User: The target is a minor capsid protein from Bacillaceae, possibly a single domain of it.

Target sequence: MDFLDRMMDYIEANVSLYKPMRVGILGDGDSIAIRPTPGTPPDGYLAGGRLRNYPFQILTQHSNAGVAYQTLETITKAIDGLENRAIVSSDGSFVFVKCEVYTTPNFVEVTSQGHHVYTAIYQAELLIEKEV

Starting nanobody, numbered sequentially like the target: QVQLQESGGGLVQPGGSLRLSCAASGSTSGIIIMGWYRQVPGKERELVATINNEGKTIFADSARGRFTISRGNAKNTVYLQMNNLKPEDTAVYYCWSFEASISGDQTWGQGTQVTVSS

Co-folded model of the target and the binder:
Amino acid sequence: MDFLDRMMDYIEANVSLYKPMRVGILGDGDSIAIRPTPGTPPDGYLAGGRLRNYPFQILTQHSNAGVAYQTLETITKAIDGLENRAIVSSDGSFVFVKCEVYTTPNFVEVTSQGHHVYTAIYQAELLIEKEV
Amino acid sequence: QVQLQESGGGLVQPGGSLRLSCAASGSTSGIIIMGWYRQVPGKERELVATINNEGKTIFADSARGRFTISRGNAKNTVYLQMNNLKPEDTAVYYCWSFEASISGDQTWGQGTQVTVSS
């Protein structure tokens, strides 16, 4: 199911970023990552019928704390409240219902290399038509 | 480490109510979301409801309108009020928490049985 790749495409098309986003983990130095919240099943959690709750997380890492925070705020503003098929699967594996910020941008840590890390958590609702 | 302990499960008639409680202990300061999932043996685990530190809630369609979720004053406890219970609500109910960190992880309780039968 290609939801994170399509969400990443949407963000990169609508937000000016200091680095291309990565799916998975943060890289060294300045970096931005998008991933399912750790431990989330590949198709999210069953939420009734074919509806799936898909929690996901974006992390920003930058040597300047203000840049890390503001980038995440800008991403959040761009994707909070998306609905009505705003994110379109390339292979029909999901239908996008909505996305909302669940935990607003917050500080995580300063790395040993002096980079500031911020994160936000989002909840997506997806319809998944395939039962396997 | 976070540990979660559920209570309040049991047997109830259709149309009845139950209130589930979950207490978090250990290193709980990093918890930002708590909630409930349920599972029938042989089926995948299903979302019921979650609540974040600001009181924002998410409900599965099957729970919306019948169930409410809240946190205790110390925010280490989450409650699930289940009203108008139906036989299809019979399941093991698991407390769940999520911690904000780079490695971010979920913690699951041991589960409490809810049985709805006449």

Reply: All structures and binding changes here are computed predictions, with no measurement to confirm them.

User: The first candidate is T50M+I102V+G104A. What do those binder residues touch, and how does it fare?

Reply: T50 in CDR2 hydrogen-bonds to target Y102. In CDR3, I102 lies against target E109 and V117 and makes a backbone hydrogen bond with R35, while G104 grazes R35 and P38. The candidate ranks worse, so the starting design remains the parent sequence. No reliable pose emerges. Losing the threonine hydroxyl may matter, but the mutations cannot be separated.

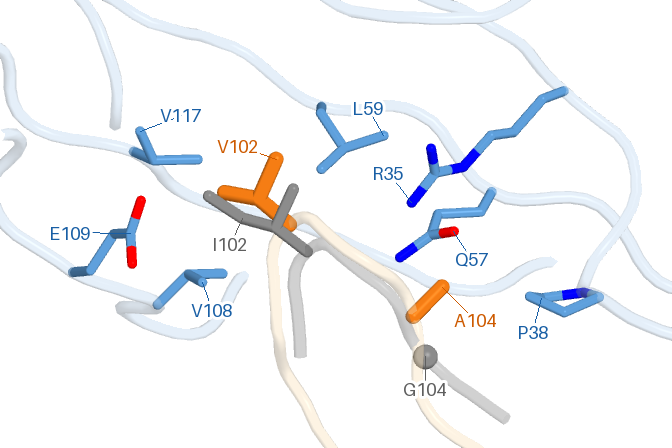
I102V and G104A near target R35, P38, E109 and V117, with old side chains gray, new ones orange and target residues blue. These views use one predicted model apiece and draw its polar contacts as dashes; the description keeps to bonds found in a majority of the models.

User: What about I58L+A100I? I58 in CDR2 rests against target Y102 and Q123, and A100 in CDR3 only brushes target N106.

Reply: This pair is predicted to strengthen binding and becomes the parent sequence. L58 keeps the same partners, while I100 reaches target V108 and T119. The larger side chain probably covers strand surface that alanine leaves open, though neither mutation is tested alone.

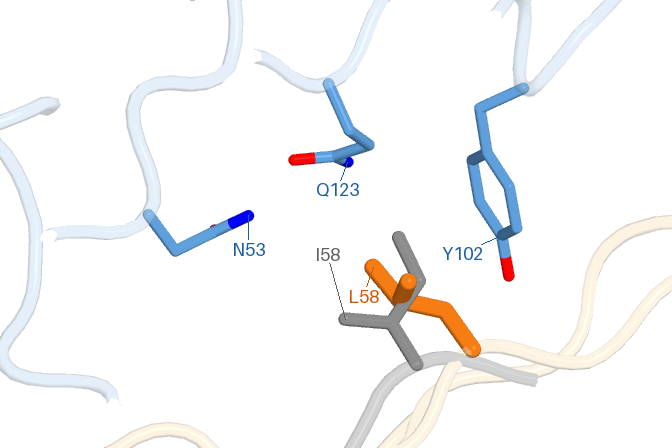
I58L beside target N53, Y102 and Q123.

User: In CDR2, N52 hydrogen-bonds with target Y102, and E54 with target T104. What does N52L+E54L do?

Reply: It is predicted to impair binding severely and is discarded. The complex cannot be modelled with confidence. Leucine side chains cannot hydrogen-bond, which may suit this polar stretch of target loop poorly.

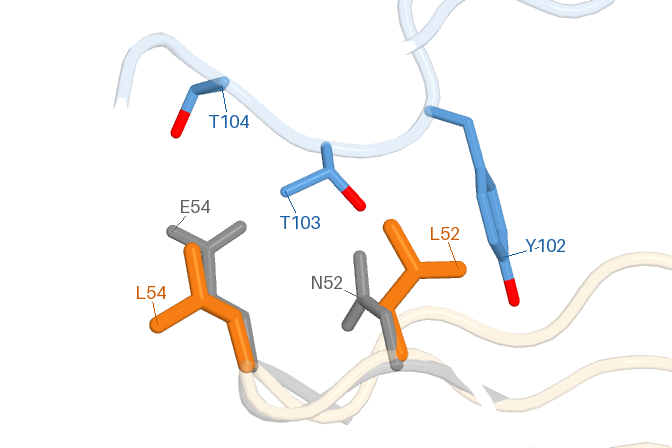
N52L+E54L, laid onto the parent's pose, near target Y102, T103 and T104.

User: And N52S+F98W? Besides the N52 bonds, this involves F98 in CDR3, which sits against target T37, P38 and I121.

Reply: It ranks worse, and the parent sequence stands. S52 still touches target Y102 but lacks the hydrogen bonds, and W98 keeps target T37 and I121 but loses P38. The larger ring may fit awkwardly, though the serine could share the blame.

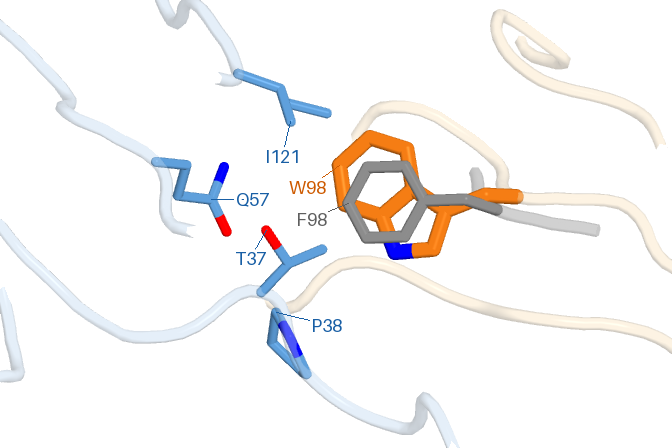
F98W among target T37, P38, Q57 and I121.

User: How does T50M+E54T+G104F do? T50 and E54 hydrogen-bond to target Y102 and T104 respectively, and G104 skims target R35 and P38.

Reply: Binding is predicted to weaken sharply, so it is dropped. With no dependable pose, the cause is open. Both T50M candidates lose ground, but both also enlarge G104, where there may be little room.

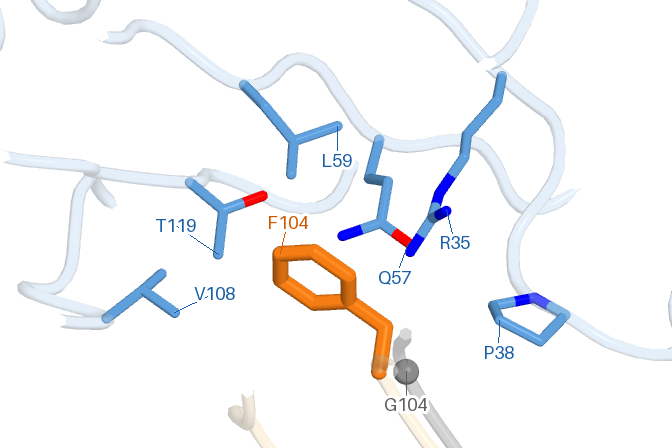
G104F near target R35, P38, Q57 and L59.

User: Next is I32V+I100T. I32 in CDR1 lightly touches target T103 and I121, and I100 lies against target V108 and T119.

Reply: The pair is predicted to be strongly deleterious and is not kept. V32 only grazes target I121. T100 retains target T119 and gains a hydrogen bond to N106, but leaves V108. A polar bond seems a poor trade for nonpolar coverage here, although trimming residue 32 may also cost something.

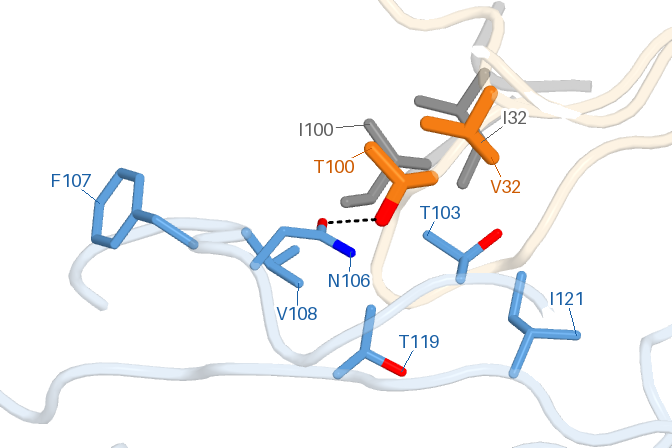
I100T and I32V near target T103, N106, V108, T119 and I121.

User: What happens with I33L+T57I? I33 in CDR1 contacts target Y102, which T57 in CDR2 just brushes.

Reply: This ranks below the parent sequence, which stays. L33 adds target I121, I57 has no lasting contact, and binder K56 loses a backbone hydrogen bond with target Y102. A disturbed CDR2 may outweigh the added packing.

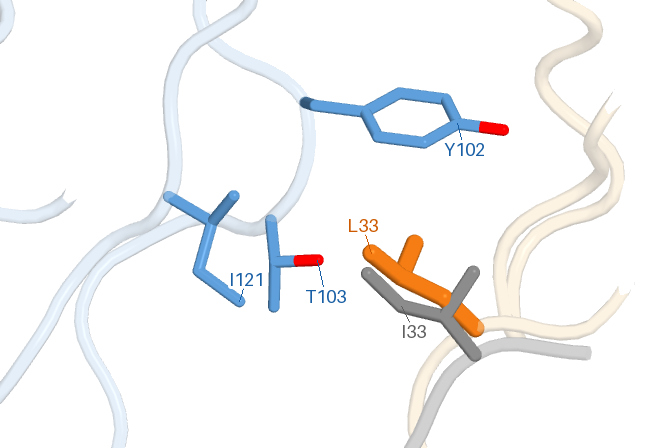
I33L beside target Y102, T103 and I121.

User: Consider N52S+F98L+Q106Y. N52 bonds to target Y102, F98 meets target T37, P38 and I121, and Q106 in CDR3 lies against target G39.

Reply: Together they are predicted to improve binding, and all are carried forward. S52 again touches target Y102 without the hydrogen bonds, L98 keeps target T37 and P38, and Y106 covers both P38 and G39. Some framework contacts fade, including the salt bridge from binder E44 to target R52. Aromatic rings pack well against proline and glycine, so tyrosine plausibly helps. N52S appears in both a gain and a loss, leaving its own effect unclear.

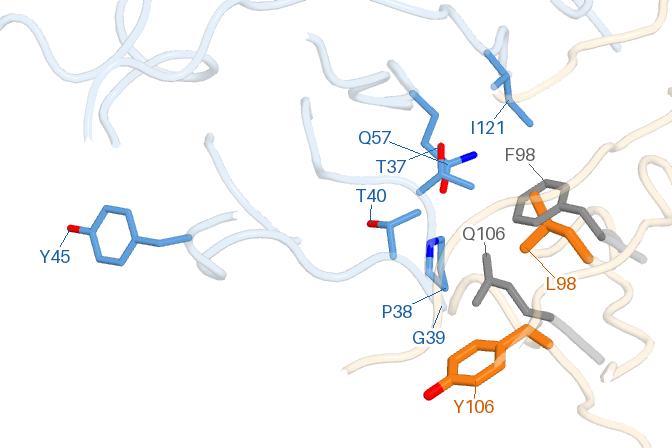
F98L and Q106Y near target T37, P38, G39 and I121.

User: L58 now contacts target N53, Y102 and Q123, and I100 contacts target N106, V108 and T119. What about L58R+I100V?

Reply: It ranks far worse and is set aside. No trustworthy pose is available, but placing a charge at one packing site and shortening the side chain at another could each be costly.

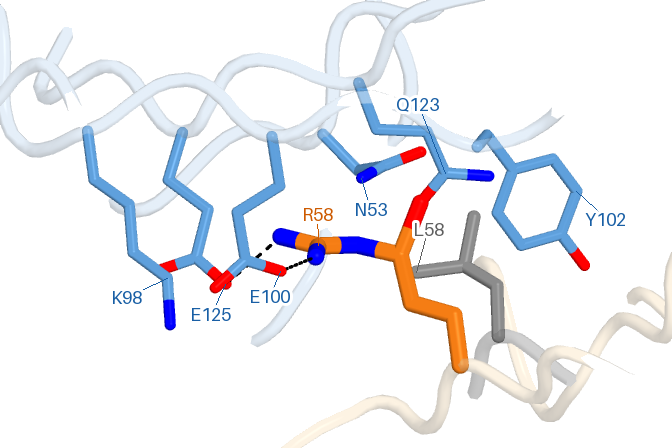
L58R near target N53, Y102 and Q123.

User: And L98H+Y106W, where L98 touches target T37 and P38, and Y106 touches P38 and G39?

Reply: A large loss of binding is predicted, so the parent sequence is unchanged. The binder's placement is uncertain. Histidine may be too polar for this loop, or tryptophan too bulky.

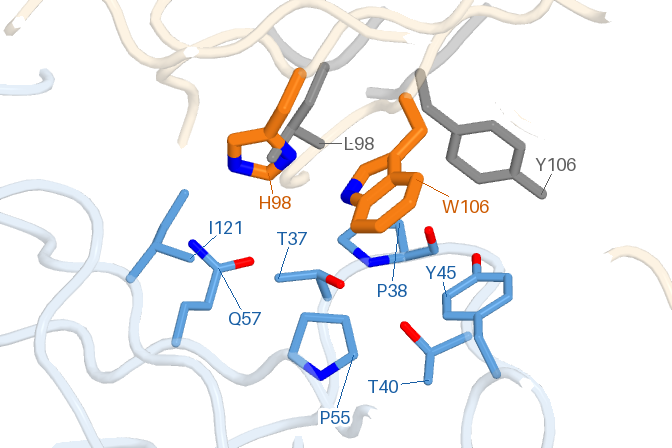
Y106W and L98H around target T37, P38 and Y45.

User: What does T57P do alone? T57 makes only glancing contact with target Y102.

Reply: It is predicted to be beneficial and joins the parent sequence. P57 touches target Y102 just as lightly, so contacts do not explain the gain. Proline may hold CDR2 in a useful shape, which isoleucine would not do.

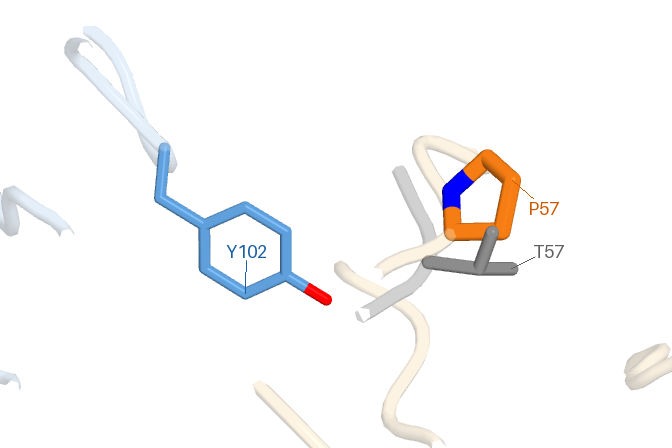
T57P beside target Y102.

User: How about I32F+I100L? I32 rests on target T103, and I100 on target N106, V108 and T119.

Reply: This ranks far better and becomes the parent sequence. F32 spans target T103, N106, T119 and I121, while L100 keeps N106 and V108. Binder N53 gains a hydrogen bond to target N106, binder K56 bonds to the backbone of target Y102, and binder W96 meets target T37. The ring probably fills space that isoleucine cannot, with leucine perhaps making room for it.

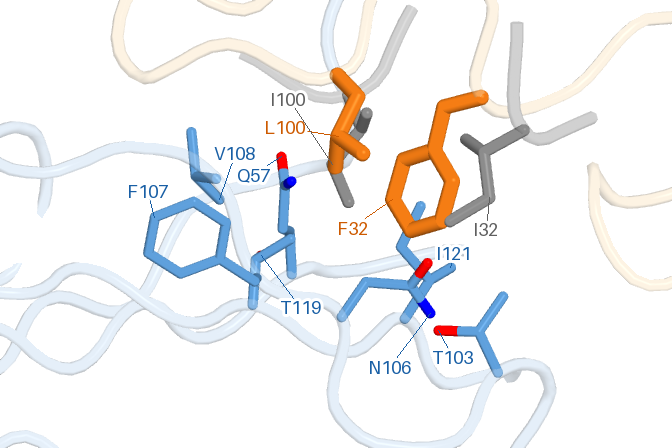
I32F and I100L against target T103, N106, V108, T119 and I121.

User: Next comes E54D+Y106R. E54 hydrogen-bonds to target T104, and Y106 covers target P38 and G39.

Reply: It is predicted to weaken binding greatly and is rejected. R106 keeps those partners, but D54 has no stable contact, and the new bonds from binder N53 and K56 disappear. Aspartate may be too short to reach, and arginine may replace the ring poorly.

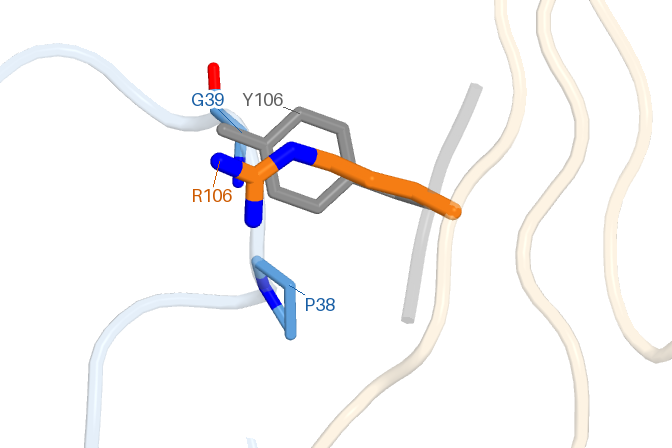
Y106R beside target P38 and G39.

User: What about F32V+N53D? F32 spans target T103, N106, T119 and I121, and binder N53 in CDR2 bonds to target N106.

Reply: The prediction is strongly deleterious, so neither mutation is kept. V32 reaches only target T103, and D53 makes no persistent contact. Lost packing and a charge replacing a neutral amide could both contribute.

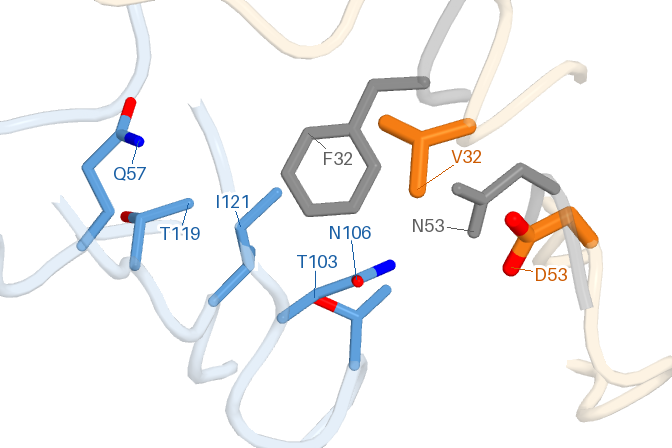
F32V and N53D near target T103, N106, T119 and I121.

User: And Y106V alone, replacing the ring that lies over target P38 and G39?

Reply: It is predicted to impair binding, and tyrosine stays. V106 keeps target P38 but loses G39, and contacts from binder R45, K56 and W96 also go. This isolated mutation suggests that tyrosine's broad face matters beyond simple hydrophobicity.

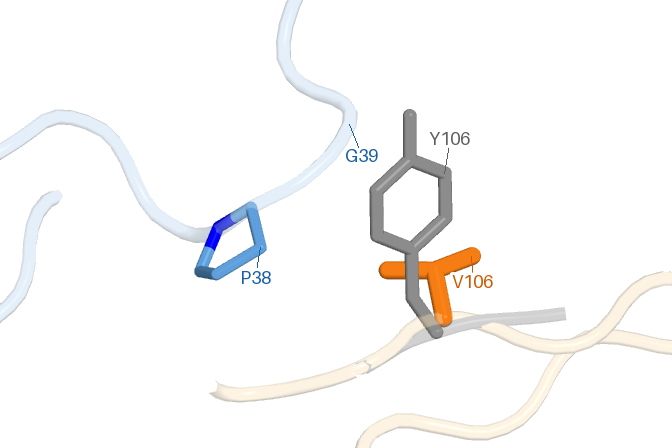
Y106V beside target P38 and G39.

User: How does F32I+L58I fare? F32 covers target T103, N106, T119 and I121, and L58 meets target Y102 and Q123.

Reply: It ranks worse and is not adopted. I58 keeps the same partners, but I32 touches only target T103, and binder N53 and K56 lose hydrogen bonds. The missing ring is the likelier cause, though it is not isolated.

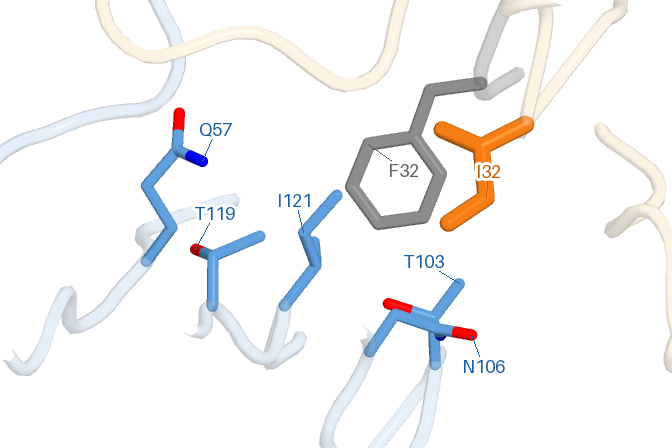
F32I near target T103, N106, T119 and I121.

User: Which design is best overall?

Reply: The best carries I32F+N52S+T57P+I58L+F98L+A100L+Q106Y. It has a confidently modelled interface and is predicted to bind far more strongly than the start.

Final sequence: QVQLQESGGGLVQPGGSLRLSCAASGSTSGIFIMGWYRQVPGKERELVATISNEGKPLFADSARGRFTISRGNAKNTVYLQMNNLKPEDTAVYYCWSLELSISGDYTWGQGTQVTVSS

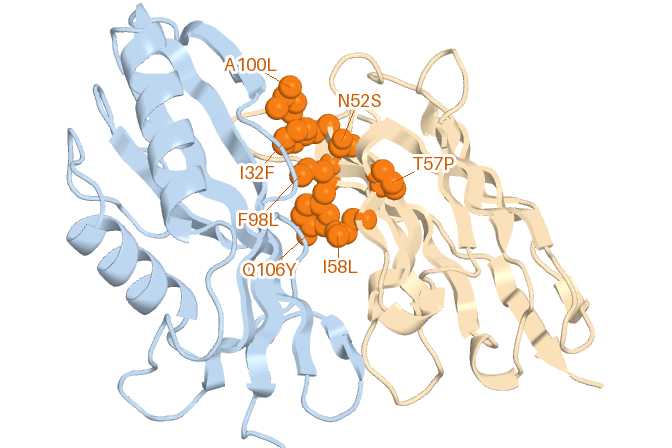
The whole final complex, with the target pale blue, the binder pale orange and side chains that differ from the start as orange spheres.

User: What does this target want from a binder?

Reply: The predictions favor nonpolar coverage of the target's strands: phenylalanine at binder position 32 over T119, I121 and neighboring T103, and leucine at 100 against N106 and V108. Binder I102 extends this to target E109 and V117. At the target's T37 to G39 loop, they favor leucine at 98 and tyrosine at 106.

Around target Y102 to N106, they favor keeping the hydrogen bonds of binder T50, N53, E54 and K56, with proline at 57 and leucine at 58. The binder framework also rests against target Y45 and L46, though no mutation probes it.

The predictions discourage smaller side chains at binder 32, 100 and 106, tryptophan at 98 or 106, arginine at 58 or 106, enlarging G104, and replacing CDR2's hydrogen-bonding side chains with nonpolar ones. Only T57P and Y106V are tested alone, so the other preferences are inferred from combinations.